The binding site on this GNAT family N-acetyltransferase from Catenulispora poses a mixed chemical problem. An acidic, glycine-containing helix ends in basic residues, and nearby strands offer both nonpolar side chains and backbone hydrogen-bonding groups. A binder must fit these surfaces together without stranding a charge or crowding a shallow patch.

Target sequence: MDPHSAATESIVSLTPSELVGLREELIAVAAEAFSAPPWNEGPDDAAGLVDGMLGKVERRDFTAVAAFDDGRLAGFAYGHTGSTTAGLHPGPLAPAEAFEVIELAVATAYQGRGIGRMLHNALIAHAPSPRMLLTHHEAPARGAYARWGWTEVASVTTLSGHERVLMQKA

Starting minibinder, 67 residues: MISLLFELVKFVIKQLAKEAKKPDPETEKKLKEKAKEIRKIAAEISKENPDLSDDEVVEKLMKKLKA

Computed backbone of the complex, before any changes:
């Protein structure tokens, strides 16, 4: 590796066509990121997760970003505007819609290098306010989102019965 | 973080799998094939209906499955 390549990670936006072309690479990253606690998801789940993302490309404000290290996909994130996460907000100040940060995944070998923050910042840069996300109580990302300016709104139970932390960013 | 739609579809698939009383290898293979079909249908509904919430996509999925 050439040490003069100071930014070995590059952050790019991906079109829906580019996402389709990266399907297998995206599955590999998702499998690594979500196989560990607290998520414990299997490889078949990773394919379903990525195909679910491909089913959302027409949603309002859909945005996908990826981090590459010398051509290797190191991580990705995506979001879109919608009403699902806002509908879980328990208070009278719940917005009708929010930009929902849906996935933010970094391959295990690339964790701890600030790539998650770079993906987050790239995704949020053009996202309309308010923004919402759900994370796991025990996920390391919970602390990261708090440091990045997200506020914990509530613990919520999803329709599938999972407990999650709802976070918001104005 | 994992998509609510993905979690809801996975929940539907798990409920269908629990209804299999004595899973053998052939039954397990058929369940895996059905799970792929369900995920494909959910993704199609989501793409064709970009203004629906994840709950509404799953409601349409359930109607299509008649489960």
């Amino acid at each position: 590796m050439d040490p003069h390549s100071a930014a070995t990670e590059s952050i790019v936006s991906l079109t829906p066509s580019e996402l389709v072309g990266l399907r297998e690479e995206l599955i590999a990253v998702a499998a690594e990121a979500f196989s560990a606690p607290p998520w414990n998801e299997g490889p078949d789940d990773a394919a379903g997760l990525v195909d679910g993302m491909l089913g959302k490309v027409e949603r309002r404000d859909f945005t996908a970003v990826a981090a590459f290290d010398d051509g290797r996909l190191a991580g990705f994130a995506y979001g879109h505007t919608g009403s699902t996460t806002a509908g879980l907000h328990p208070g009278p100040l719940a917005p009708a819609e929010a930009f929902e940060v849906i996935e933010l995944a970094v391959a295990t070998a690339y964790q701890g290098r600030g790539i998650g923050r770079m993906l987050h910042n790239a995704l949020i840069a053009h996202a309309p306010s308010p923004r919402m996300l759900l994370t796991h109580h025990e996920a390391p990302a919970r602390g990261a989102y708090a440091r990045w300016g997200w506020t914990e709104v509530a613990s919520v139970t999803t329709l599938s019965g999972h407990e999650r932390v709802l976070m918001q960013k104005a | 973080m994992i998509s609510l739609l993905f979690e809801l579809v996975k929940f539907v698939i798990k409920q269908l799998a629990k209804e299999a009383k004595k899973p053998d290898p052939e039954t397990e293979k058929k369940l895996k094939e059905k799970a792929k079909e369900i995920r494909k249908i959910a993704a199609e509904i989501s793409k064709e209906n970009p203004d629906l919430s994840d709950d509404e996509v799953v409601e349409k999925l359930m109607k299509k499955l008649k489960a």

All structures, and every gain or loss described here, are computed rather than measured. Mutations refer to the binder, and each variant is compared with the working design, the best so far.

## Variant 1

F6→Y + D54→Y is predicted to bind worse and cannot be placed reliably. Binder F6, in helix 1, originally lies against target D45, G48 and L49, while D54, in helix 3, pairs with target R59 and hydrogen-bonds to T84. Losing that carboxylate is a plausible cost.

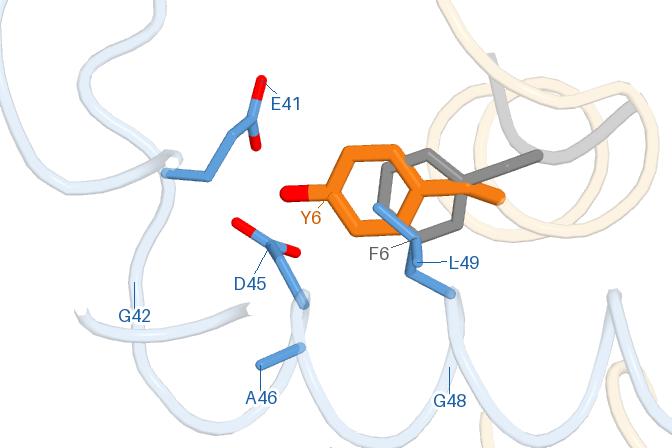
F6→Y overlaid on the earlier pose near target D45, G48 and L49, with the old side chain gray, the new one orange and target residues blue. The close-ups each come from a single predicted structure, whose polar contacts are dashed; some don't hold up in repeat predictions, and the text doesn't count them.

## Variant 2

L4→Y + D54→H is disfavored by the calculation, and its placement is uncertain. Binder L4, in helix 1, sits among target T84, L134 and T158, where tyrosine may fit poorly. Histidine also cannot supply the negative charge that pairs with target R59.

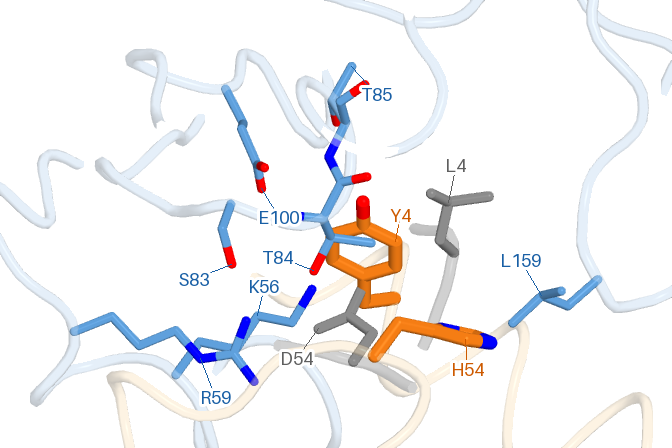
L4→Y and D54→H overlaid on the earlier pose near target K56, R59, T84 and L159.

## Variant 3

With L4→K + L52→F, predicted binding is reduced and no dependable pose emerges. Binder loop residue L52 only grazes target R59, so the likelier problem is a lysine charge in the partly nonpolar site that held L4.

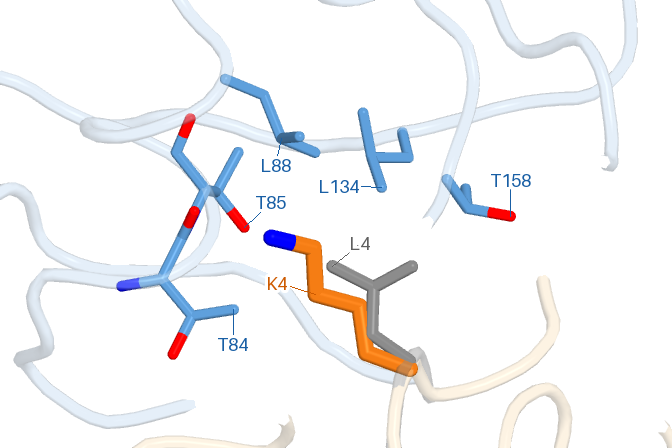
L4→K beside target T84, L88, L134 and T158.

## Variant 4

S46→L + D55→P comes out behind in the prediction, with an unresolved pose. Binder S46, in helix 2, hydrogen-bonds to target R59 and the G55 backbone, which a leucine side chain cannot do. Proline may also disturb helix 3, where binder D55 meets target L159.

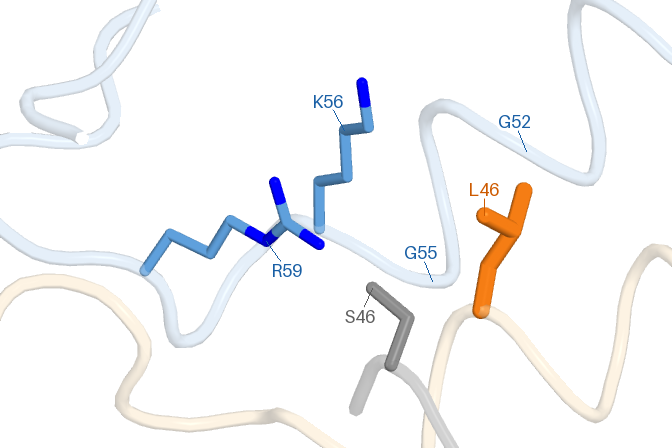
S46→L overlaid on the earlier pose near target G55, K56 and R59.

## Variant 5

The modelled interface deteriorates with F6→K + R39→L, leaving no trustworthy arrangement. Binder R39, in helix 2, forms a salt bridge with target D45. Leucine removes that charge, while lysine replaces the nonpolar ring covering target G48 and L49; either could matter.

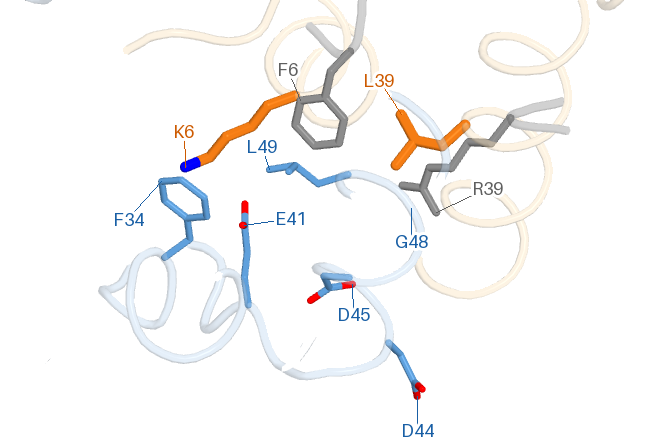
F6→K and R39→L near target D44, D45, G48 and L49.

## Variant 6

L8→D + K10→R is predicted to bind worse, without a settled position. In helix 1, binder L8 rests on target L159 and S160, and K10 pairs with target E41 and D45. Arginine preserves the charge, making aspartate against a leucine the more suspect change.

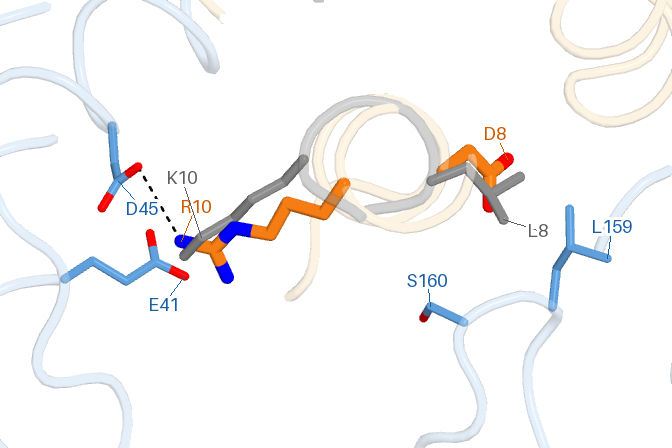
L8→D and K10→R near target E41, D45, L159 and S160.

## Variant 7

The calculation disfavors S46→N + S53→D and leaves its pose in doubt. Asparagine is polar but may not reproduce the short reach of serine toward target G55 and R59. Binder loop residue S53, originally just brushing target S83 and T84, also acquires a charge.

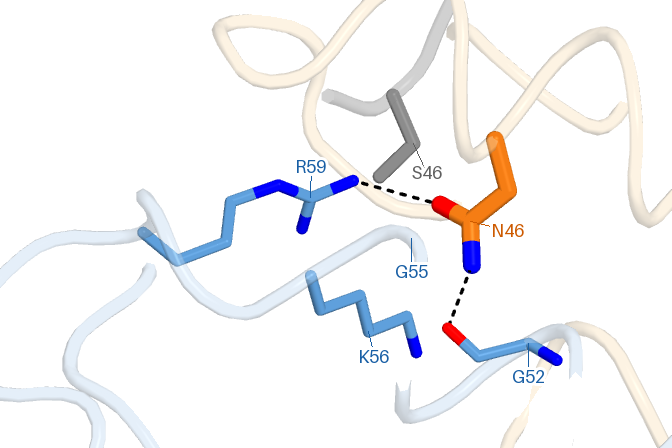
S46→N beside target G52, G55, K56 and R59.

## Variant 8

M1→F + K10→H comes out behind in the prediction and finds no convincing placement. Binder M1 lies against target strand residues I102 and L133, where a rigid ring may be hard to accommodate. Mostly neutral histidine would also weaken pairing with target E41 and D45.

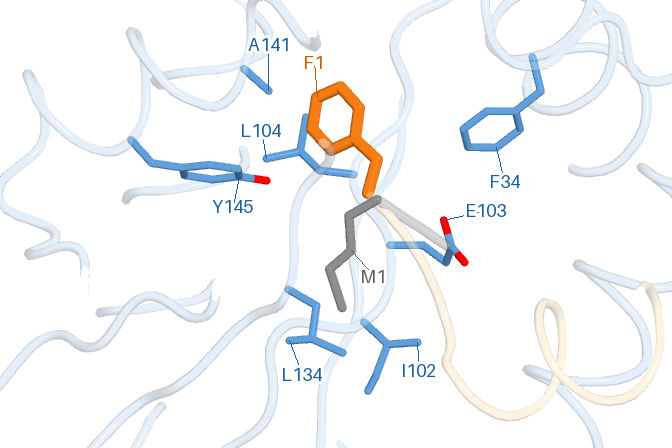
M1→F near target I102, E103, L134 and Y145.

## Variant 9

Predicted binding is reduced for S53→D + D54→E, again without a reliable pose. Glutamate keeps the charge that pairs with target R59, so its extra length or the new neighboring acid may be responsible. The original design remains the working design.

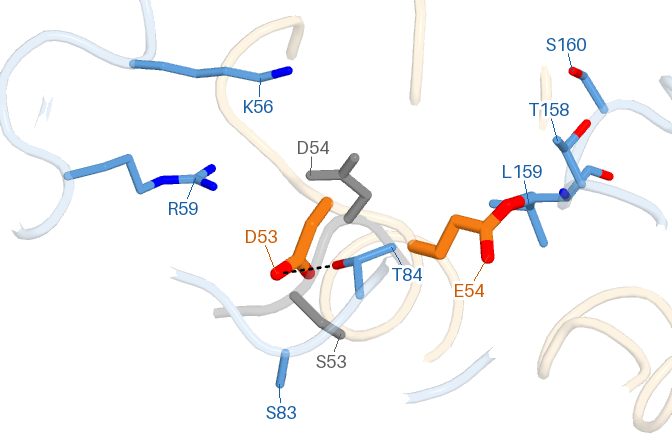
S53→D and D54→E near target K56, R59, S83 and T84.

## Variant 10

M1→G + S53→T is predicted to bind better and becomes the working design. Binder G1 gives up the methionine packing and makes a backbone hydrogen bond to target Y145. Binder I2 leaves target F34, E41 and L49 and pairs backbone to backbone with I102 and L134.

Removing the side chain plausibly lets the terminus settle against the strands. Binder T53 remains marginal beside target S83 and T84, though its contribution is not isolated.

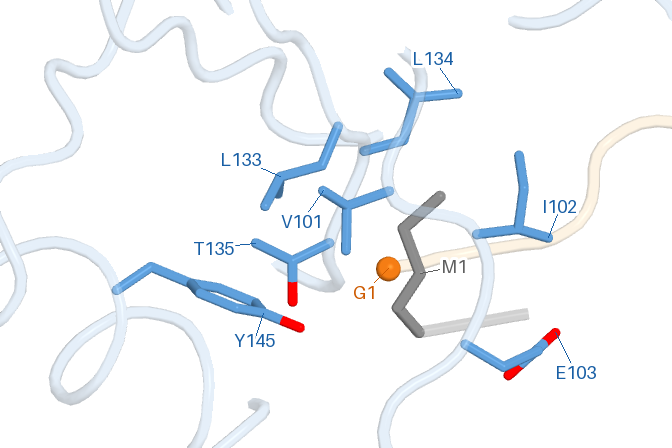
M1→G near target I102, L133, L134 and Y145.

## Variant 11

The modelled interface improves with F11→W + E19→L, and both are carried forward. In helix 1, binder W11 contacts target S160 as phenylalanine did, perhaps covering it more broadly, while position 19 has no persistent contact before or after. Elsewhere, the binder L52 backbone gains a hydrogen bond to target R59, and binder L4 loses contact with T84.

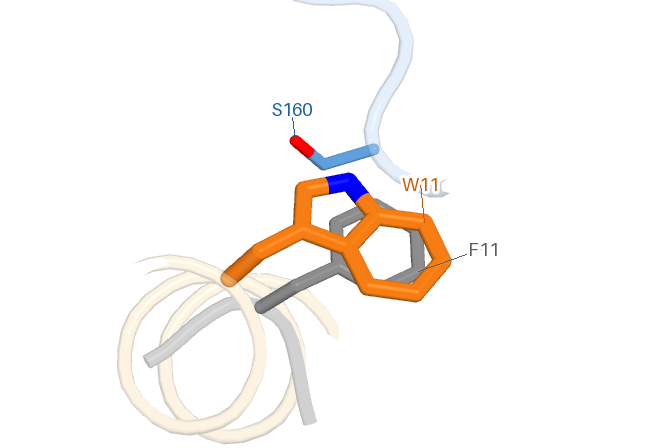
F11→W beside target S160.

## Variant 12

F6→M + E44→K is favored by the calculation and is retained. Binder M6 keeps target G48 and L49 but exchanges the ring's contacts with acidic E41 and D45 for G52. A flexible nonpolar chain may suit this glycine-lined helix face. Binder position 44, in helix 2, stays off the interface, although its charge reversal could complement the acidic target.

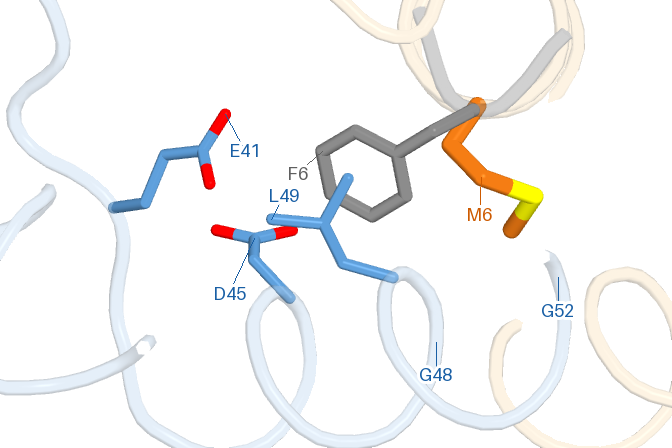
F6→M near target D45, G48, L49 and G52.

## Variant 13

L4→M + R39→M is predicted to bind far worse. Binder M4 keeps target L134 but trades T158 for T84 and L88, while M39 loses the D45 salt bridge and only skims G48. The binder terminus also loses its backbone bonds to target Y145 and L134. These losses apparently outweigh a gained salt bridge between binder K10 and target E41.

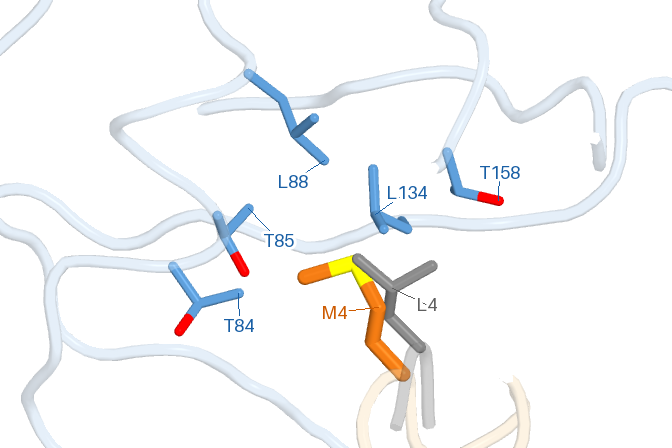
L4→M beside target T84, L88, L134 and T158.

## Variant 14

With S46→Y + P50→Y, the modelled interface deteriorates sharply and the pose becomes uncertain. Tyrosine probably cannot fit where binder S46 bonds to target G55 and R59. Binder P50 has little contact with target E58 and R59, but may shape its own loop.

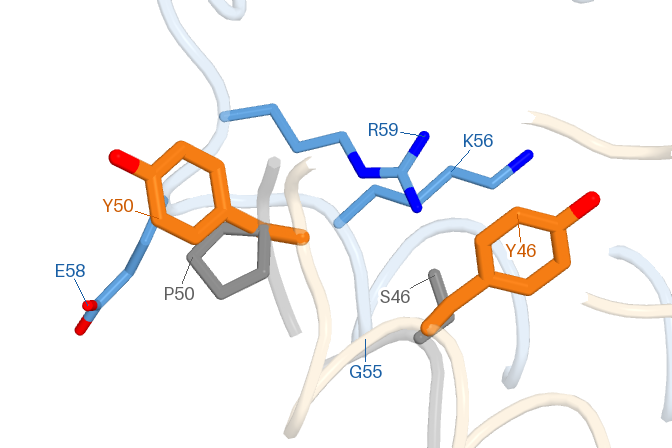
S46→Y and P50→Y near target G55, E58 and R59.

## Variant 15

I41→M + A67→Q comes out ahead in the prediction and becomes the working design. Neither binder position, in helix 2 and at the C-terminus respectively, holds a lasting target contact before or after. Binder I2 shifts from target H136 to R164, but the contacts do not explain the gain.

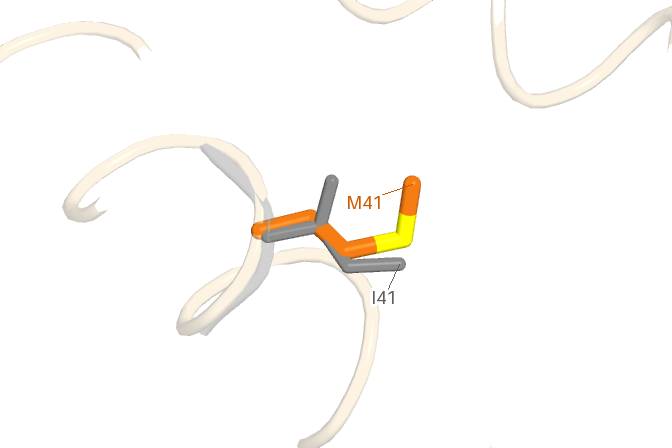
I41→M, with no target residue close enough to be drawn.

## Variant 16

N49→E + D54→W is strongly disfavored by the calculation, with no credible placement. In the working design, binder D54 pairs with target K56 and contacts T84; tryptophan removes the charge and adds bulk. Binder loop residue N49 bonds to target R59 through its backbone, so the effect of glutamate is less clear.

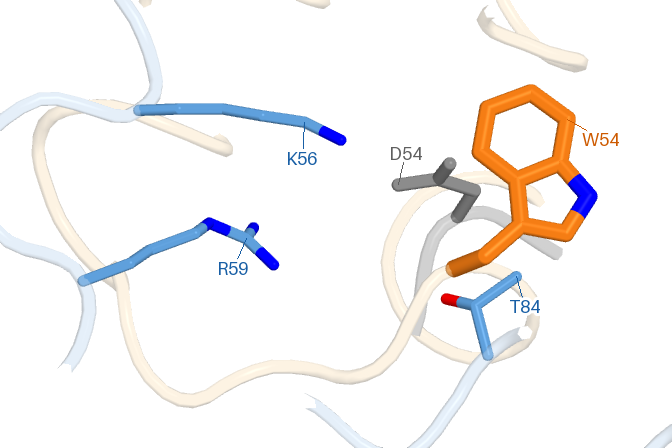
D54→W overlaid on the earlier pose near target K56, R59 and T84.

## What the predictions favor

Variant 15 is the best design overall, with a confidently modelled interface and far better predicted binding than the start. It carries M1→G + F6→M + F11→W + E19→L + I41→M + E44→K + S53→T + A67→Q.

Final sequence: GISLLMELVKWVIKQLAKLAKKPDPETEKKLKEKAKEIRKMAAKISKENPDLTDDEVVEKLMKKLKQ

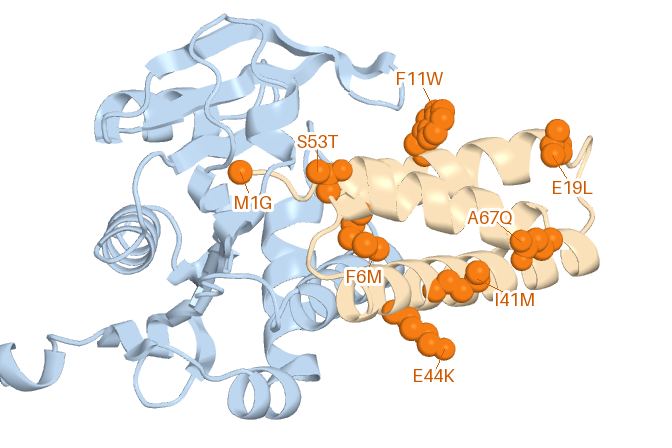
The final complex, with the target pale blue, the binder pale orange and side chains that differ from the start as orange spheres.

Because mutations come in pairs, individual preferences remain inferences. The predictions favor a compact binder N-terminus, with G1 and I2 offering backbone groups to target Y145, I102 and L134. Helix 1 supplies nonpolar packing: L4 against target L134 and T158, M6 over G48, L49 and G52, L8 on L159, and W11 on S160.

Complementary charges surround this packing, with binder K10 and R39 at target D45, E7 at R164, and D54 at K56. Small, polar binder S46 and the backbone of the following loop engage target G55 and R59.

The calculations argue against charges at binder positions 4, 6 and 8, neutral replacements for K10 or R39, and larger side chains at positions 46 and 54, even those that preserve polarity or charge.